User: An arginine on a helix of N-formylglutamate amidohydrolase from Cytophagales lies against three aromatic side chains of an antibody Fv.
The target: MFAGADTILMSHRGWDPGALNLAKYLARQLEAPLFIQKASRLLIEMNRSLYNKELFSEFTTNIEQRLKDHLLEKYYYPYRTEVEQKIAEYINQGSPVLHLSVHTFTPVLNGIIRTVDIGLLYDDARLAEKRFCEEWKLRLNAELTESVIMLNCPYNGADDGFTTYLRTKFQENDYLGIELEINQKHNDTPEMKQIKEALVYSLSPFIYR
The starting Fv, numbered sequentially along each chain: VH: QVQLQESGPGLVAPSQSLSITCTVSGFSLTSYHVNWVRQPPGKGLEWLGMITSGGSTFYNSALKSRLSISKDNSKSQVFLKMNSLHTDDTARYYCARLDWGYFDYWGQGTTLTVSS VL: DIVLTQSPASLSASVGETVTITCRASGNIHSALAWYQQKQGKSPQLLVYYNKVLADGVPSRFSGSGSGTQYSLKINSLQPDDFGSYYCQHYFRGIVTFGGGTKLEIK

Backbone model:
């Protein structure tokens, strides 16, 4: 169980509006490495496993296998391998890793308004991740009294995704894979400023550097 | 059943050195930070320093030149050393576990008297 | 480094009264403040953390409030067991700071 982390590592989902800017802010303030996705998700979704039907978009699902293999070799494997190898390096040096994967979500999906402001997504099977998110939610609630902060909402952190894959590679006492989901209604608002500052300061007691 | 327990010499002469041991149980020193805090008689709490789960050390800047904190993870022990003792160093010395920036468990403390 | 200034240094109150102890920080600490209670001859005990969160077993008559640089601990319906010393505390990146303390004495 982590009482604190030597190492925090940032990534983002490249197609989520506002996610890159938020990830850049957090990485800078927490002095953490940031891994940036360089391919359009309309070409290939790097947050999905190879067996997931959403790996290729409607624009690429029917292209030749040779071209699909090229997208995998050019974008998918280099990105995922680089992140995995960096995490392994830290863990081999005795440094447990907190990985924050920054996502955003639309305020309306299929006609349904989503009122969650901040989602902390983790794997319920990993007690260390659950305890981390519960404590982080407590601290965020103390700063953001008007915000709706929820665990495993709007999505479940154990769903198919890059953090789910990385959990198969690293033990729960070495790696916390947390997806941070911010409602896109806050993009480019004064409220986003409050949210991003609260995210930094609520994590600072967990980080001792 | 988290516990911290301090042990030390009780009485030490001025100009000598202090060595206090904090023995912990119910948690691993590789998972939590341990701090030293002292309290002179009738006075407030004074933070002395910290050793992190990873072994990094941080010290109260006013006392830094006289302090050394180390640990032995396999023995579940944290060590405080303080040199060049003065009578003003007479205090109760605590070790405490830091979790998310706050002290959730404290030892009972051990009294050090610095007297000729 | 952040400096925490507690006031008052000492306070007398009767059982059943409501008291407020303040902690002022030299800079914005973003609610990263804890309160400890220390009874005579005992170790400090965590009372409130992250400004407003009660530690396990702490009665709801204790509450923390404030933001920025100004924070308070409120004790409603003071009980005989509440007298002792109270300390605020802040942590940032390896450095711990305590307030000077407030001694609460019963009339």
């Amino acid at each position: 169980m982590f009482a604190g982390a030597d190492t925090i590592l940032m990534s983002h989902r490249g197609w989520d509006p506002g996610a890159l800017n938020l990830a850049k802010y957090l990485a800078r303030q927490l002095e953490a490495p940031l891994f940036i996705q360089k391919a359009s998700r309309l070409l290939i979704e790097m947050n999905r496993s190879l067996y997931n039907k959403e790996l290729f978009s409607e624009f690429t699902t029917n292209i030749e296998q040779r071209l699909k293999d090229h997208l995998l070799e050019k974008y998918y494997y280099p990105y995922r391998t680089e992140v995995e190898q960096k995490i392994a390096e830290y863990i081999n040096q005795g440094s447990p890793v907190l990985h924050l994967s920054v996502h955003t979500f639309t305020p309306v999906l299929n006609g349904i308004i989503r009122t969650v402001d901040i989602g902390l997504l983790y794997d319920d099977a990993r007690l260390a991740e659950k305890r981390f998110c519960e404590e982080w939610k407590l601290r965020l609630n103390a700063e953001l009294t008007e915000s709706v902060i929820m665990l495993n909402c709007p999505y479940n952190g154990a769903d198919d995704g890059f953090t789910t894959y990385l959990r198969t590679k690293f033990q729960e006492n070495d790696y916390l894979g947390i997806e941070l989901e911010i409602n896109q209604k806050h993009n480019d608002t004064p409220e986003m400023k409050q949210i991003k500052e609260a995210l930094v300061y609520s994590l600072s007691p967990f980080i001792y550097r | 059943q988290v516990q911290l327990q301090e042990s030390g010499p009780g009485l030490v002469a001025p100009s000598q050195s202090l060595s206090i041991t904090c023995t912990v149980s119910g948690f691993s020193l590789t998972s939590y930070h341990v701090n030293w805090v002292r309290q002179p008689p009738g006075k407030g709490l004074e933070w002395l320093g910290m050793i992190t789960s990873g072994g990094s050390t941080f010290y109260n800047s006013a006392l830094k030149s006289r302090l050394s904190i180390s640990k032995d993870n396999s023995k579940s022990q944290v060590f405080l050393k303080m040199n060049s003792l003065h009578t003003d160093d007479t205090a109760r010395y605590y070790c405490a576990r830091l979790d998310w920036g706050y002290f959730d468990y404290w030892g009972q403390g051990t009294t050090l008297t610095v007297s000729s | 480094d952040i400096v925490l200034t507690q006031s008052p240094a000492s306070l007398s109150a009767s059982v059943g009264e409501t008291v407020t102890i303040t902690c002022r920080a030299s800079g914005n600490i973003h609610s990263a403040l804890a309160w400890y209670q220390q009874k005579q001859g005992k170790s400090p005990q965590l009372l409130v953390y992250y400004n407003k969160v009660l530690a396990d077993g702490v009665p709801s008559r204790f509450s923390g409030s404030g933001s920025g640089t100004q924070y308070s601990l409120k004790i409603n319906s003071l009980q005989p067991d509440d007298f002792g010393s109270y300390y605020c505390q802040h942590y940032f990146r390896g450095i711990v700071t305590f307030g000077g303390g407030t001694k609460l004495e019963i009339k």
How are edits judged?

Model: Each is compared with the parent sequence, the best design so far. All structures and outcomes are computed, with nothing measured in a lab.

User: Light His30 rests on target Tyr201. If I introduce His30 to Ile, does predicted binding go down?

Model: Yes, it drops. Ile still meets Tyr201, while light Phe92 leaves target Ser204 and contacts form elsewhere. These changes offer no clear explanation.

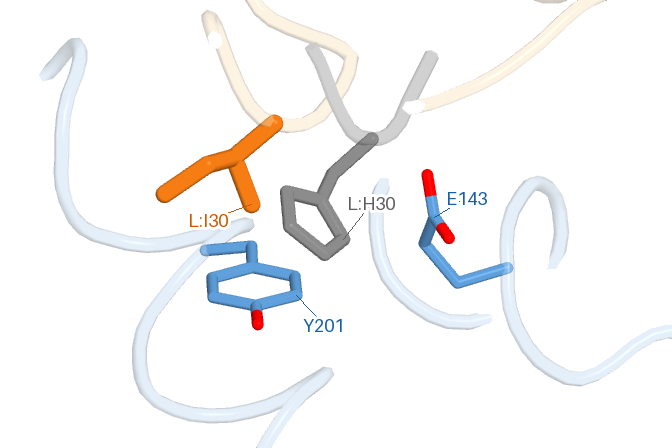
Light His30 to Ile near target Glu143 and Tyr201, with the old side chain gray, the new orange and target residues blue. These views use one predicted model apiece and draw its polar contacts as dashes; the text goes by what most predictions agree on, which may be fewer bonds.

User: Heavy Leu98, in CDR-H3, has no steady target contact. Is Leu98 to Met a predicted improvement or a regression?

Model: An improvement, and it carries forward. Met makes no steady contact either, but heavy Gly101 and Tyr102 now engage target Pro205, perhaps because the loop settles differently.

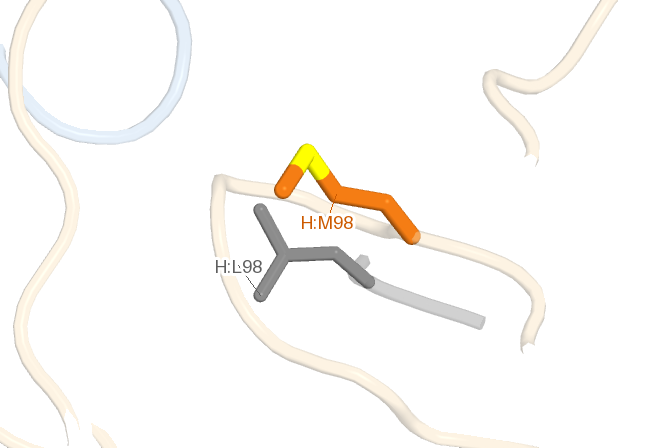
Heavy Leu98 to Met, with no target residue close enough to draw.

User: Light Arg93 forms a salt bridge with target Glu31 and lies against Arg209. Does Arg93 to Tyr strengthen the modelled hold?

Model: No, it gets much weaker, and the model cannot place the antibody confidently. Tyr probably cannot replace arginine's flexible, charged reach.

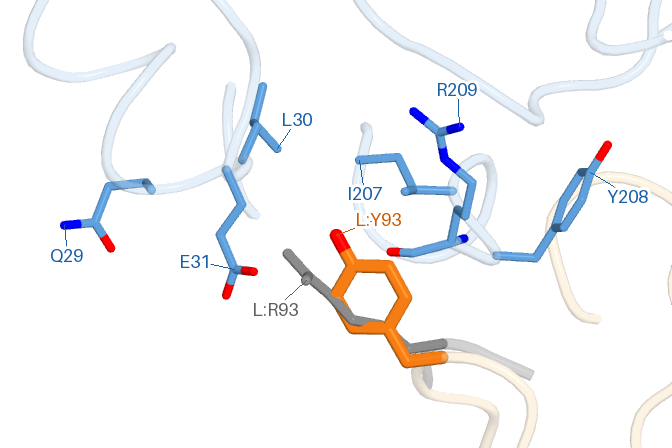
Light Arg93 to Tyr, laid onto the earlier pose, near target Gln29, Glu31 and Arg209.

User: Light Val53 grazes target Leu138 and Ala142. What is the expected effect of Val53 to Met with light Arg93 to Gly?

Model: They are expected to diminish binding sharply. Met rests on Leu138, but Gly loses the salt bridge. Removing arginine is again the suspect, though the pairing leaves that open.

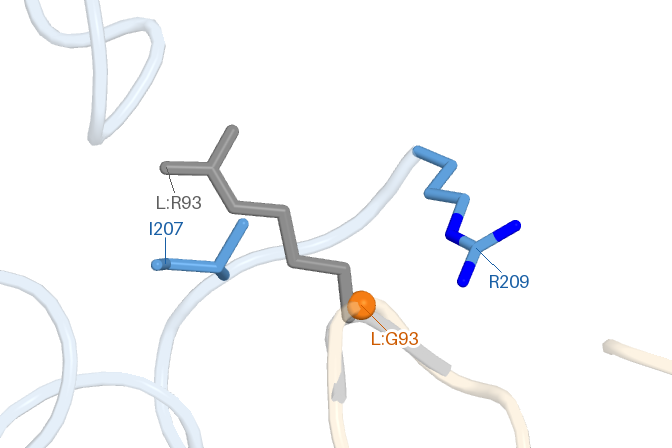
Light Arg93 to Gly near target Ile207 and Arg209, with the old binder laid onto the new pose.

User: Heavy Gly54 only skims the target. Light Tyr91 contacts target Pro205 and Tyr208 and hydrogen-bonds to Ile207's backbone. Are Gly54 to Ser and Tyr91 to Phe likely to reinforce the interaction?

Model: Yes, reinforcement is predicted, and both join the parent sequence. Ser hydrogen-bonds to Tyr208, while Phe keeps both ring contacts, suggesting the hydroxyl is dispensable. Neither edit can take sole credit.

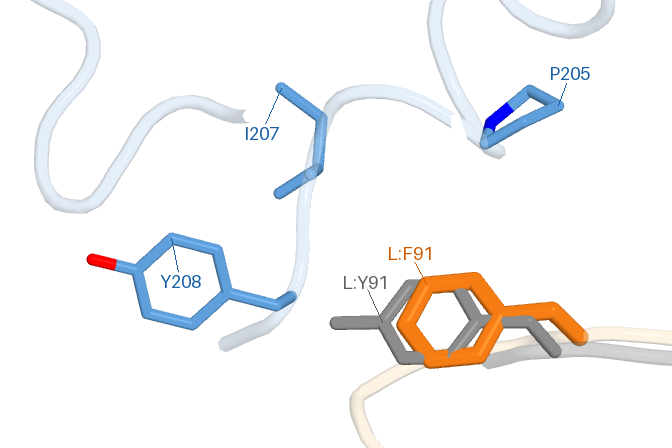
Light Tyr91 to Phe beside target Pro205, Ile207 and Tyr208.

User: Heavy Ser56 now hydrogen-bonds to target Arg209. Light Tyr50 lies against target Arg139, Glu143, Tyr201 and Ser202. With Ser56 to Thr and Tyr50 to Lys, is the variant predicted to bind less well?

Model: Yes, far less well, and no reliable pose emerges. Replacing a broad ring with a positive charge beside Arg139 may be responsible, though Thr could contribute.

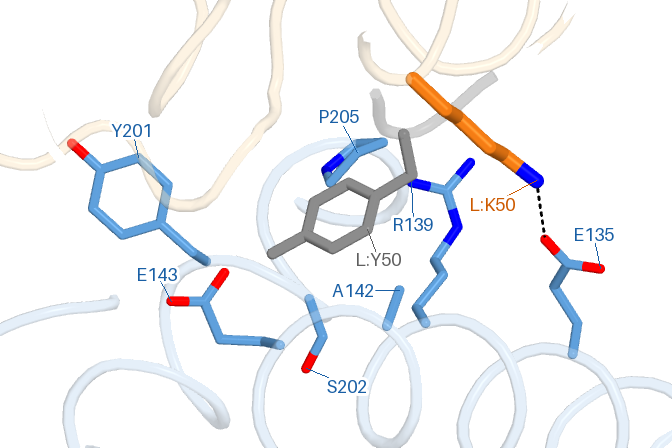
Light Tyr50 to Lys near target Arg139, Glu143, Tyr201 and Ser202.

User: Light Phe91 sits against target Pro205 and Tyr208. If I introduce Phe91 to Trp, does computed binding go down?

Model: Yes, steeply. Trp keeps Pro205 but loses Tyr208, and several heavy-chain contacts disappear. The double ring is probably too bulky here.

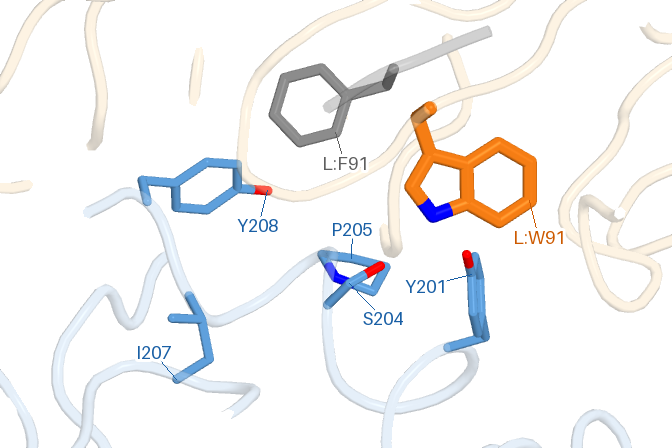
Light Phe91 to Trp near target Pro205 and Tyr208.

User: Light Val53 still grazes target Leu138 and Ala142, and light Gly94 shares a backbone hydrogen bond with target Tyr208. Is Val53 to Ile with Gly94 to Tyr a predicted improvement or a regression?

Model: An improvement, so both stay. The pose shifts, with Ile against Leu138 and Arg139, and Tyr against Tyr208. Added nonpolar contact from either or both plausibly outweighs the lost hydrogen bonds.

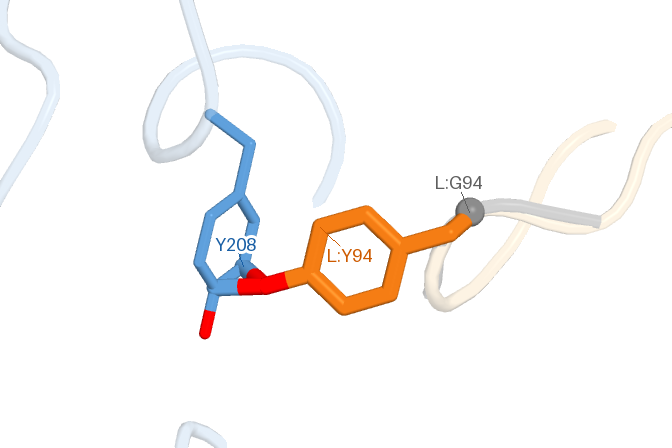
Light Gly94 to Tyr beside target Tyr208, with the old binder laid onto the new pose.

User: Heavy Ser54 now brushes target Asp6 and Arg209. Heavy Trp100 contacts target Phe132, Glu135, Arg139 and Phe206, and hydrogen-bonds to Ala3's backbone. Do Ser54 to Asp and Trp100 to Gln strengthen modelled binding?

Model: No, it gets far weaker. Asp finds no steady partner. Gln hydrogen-bonds to Arg139 and touches Pro205 and Phe206, but loses Phe132 and Ala3. It probably underfills the site, though Asp may also hurt.

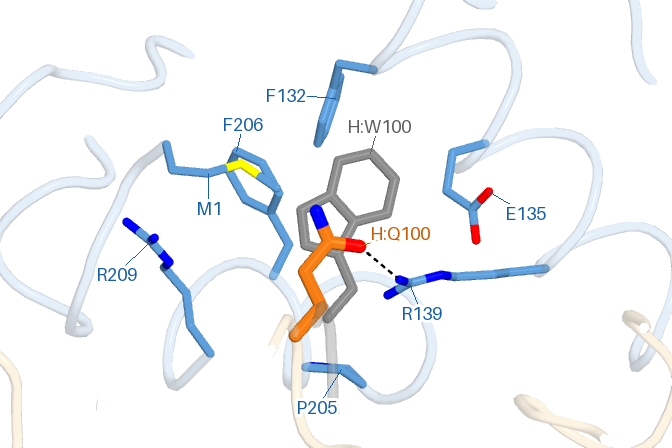
Heavy Trp100 to Gln among target Phe132, Glu135, Arg139 and Phe206.

User: Light Ser31 hydrogen-bonds to target Glu143. What should I expect from Ser31 to His with heavy Trp100 to Glu?

Model: Binding is expected to fall greatly, and the pose becomes uncertain. A carboxylate may suit tryptophan's partly aromatic site poorly, and His may crowd Glu143.

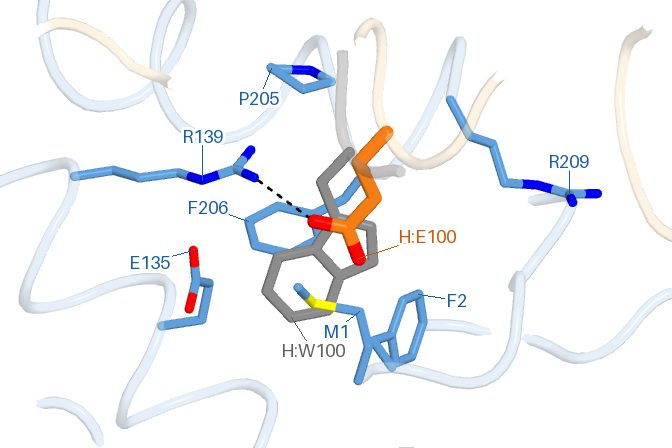
Heavy Trp100 to Glu near target Glu135, Arg139 and Phe206.

User: Light Phe92 covers target Val200, Tyr201 and Ser204. Are Phe92 to Thr and light Ser31 to Ile likely to reinforce the interaction?

Model: No, the prediction has it badly undermined. Thr makes no steady contact, and Ile touches target Ala142 and Glu143 without serine's hydrogen bond. Either loss could matter.

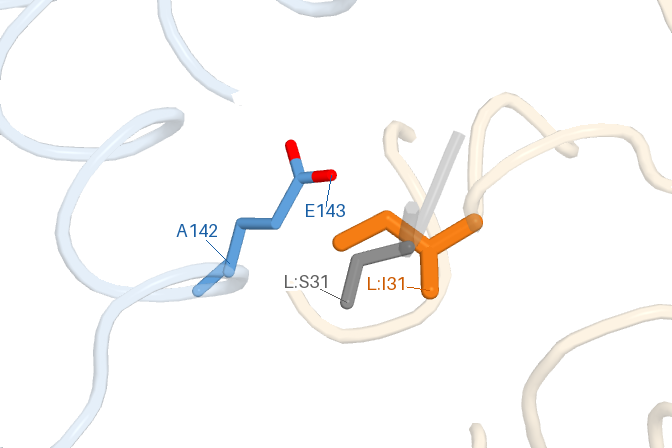
Light Ser31 to Ile beside target Ala142 and Glu143.

User: At two of those same sites, is heavy Trp100 to Phe with light Ser31 to Asn predicted to bind less well than the parent sequence?

Model: Yes, much less well. The pose shifts. Asn keeps the bond to target Glu143, but Phe loses target Phe132, Arg139 and Ala3. That suggests tryptophan's size and ring NH matter, although no variant edits it alone.

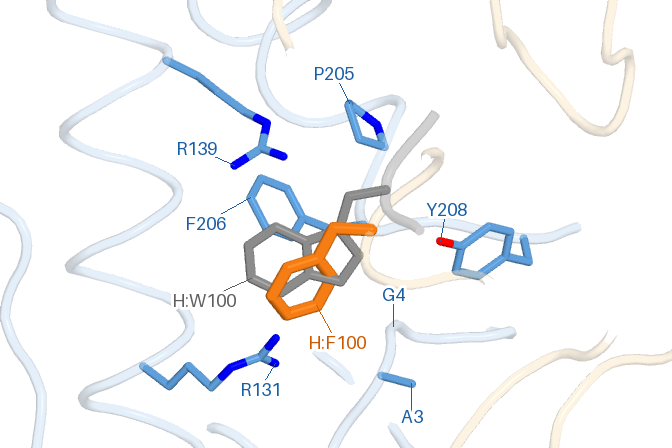
Heavy Trp100 to Phe near target Ala3, Arg131, Arg139 and Phe206.

User: Heavy Tyr102 makes only glancing contact with target Arg139. If I introduce Tyr102 to Arg, does predicted binding go down?

Model: No, it holds about steady, and the parent sequence stays. A new salt bridge to target Glu135 may be offset by repulsion from Arg139.

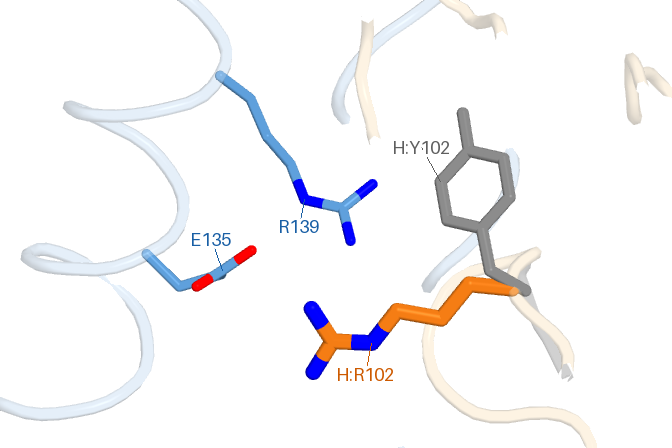
Heavy Tyr102 to Arg near target Glu135 and Arg139.

User: Light Lys52 touches target Ala142 and hydrogen-bonds to its backbone. Is Lys52 to Leu with light Phe92 to Val a predicted improvement or a regression?

Model: A regression. Leu keeps the contact without the bond, and Val hardly reaches target Tyr201. As with Thr, a small side chain seems unable to cover phenylalanine's patch, though both edits may contribute.

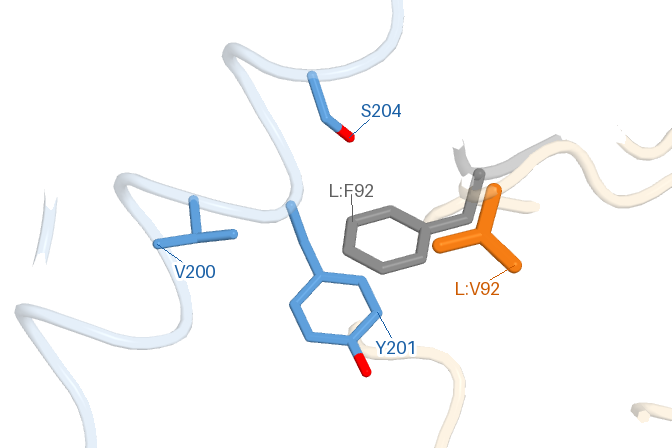
Light Phe92 to Val near target Val200, Tyr201 and Ser204.

User: Which design comes out best?

Model: The one with heavy Gly54 to Ser and Leu98 to Met, plus light Val53 to Ile, Tyr91 to Phe and Gly94 to Tyr. Its predicted binding is far better than the start's, with a confidently modelled interface.
Its sequence: VH: QVQLQESGPGLVAPSQSLSITCTVSGFSLTSYHVNWVRQPPGKGLEWLGMITSSGSTFYNSALKSRLSISKDNSKSQVFLKMNSLHTDDTARYYCARMDWGYFDYWGQGTTLTVSS VL: DIVLTQSPASLSASVGETVTITCRASGNIHSALAWYQQKQGKSPQLLVYYNKILADGVPSRFSGSGSGTQYSLKINSLQPDDFGSYYCQHFFRYIVTFGGGTKLEIK

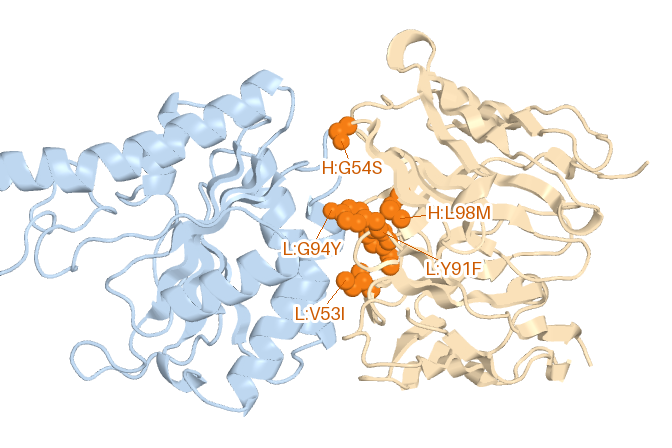
The whole final complex, target pale blue and binder pale orange, with side chains that differ from the start as orange spheres.

User: What does this target want from a binder?

Model: The predictions favor aromatic rings along its helices: heavy Trp100 among target Phe132, Arg139 and Phe206, light Tyr50 against Arg139 and Ser202, light Phe91 on Pro205, and light Phe92 over Val200 and Tyr201. Light Ile53 and Tyr94, gained together, add contact at target Leu138 and Tyr208. Polar partners complete the interface, with light Ser31 at target Glu143, light Lys52 at Ala142, and light Arg93, which ends up hydrogen-bonded to target Gln29.

The predictions disfavor Trp at light 91, Ile at light 30 and replacing light Arg93. With less certainty, since those edits come in pairs, they also argue against shrinking heavy Trp100 or light Phe92, and against a positive charge at light 50.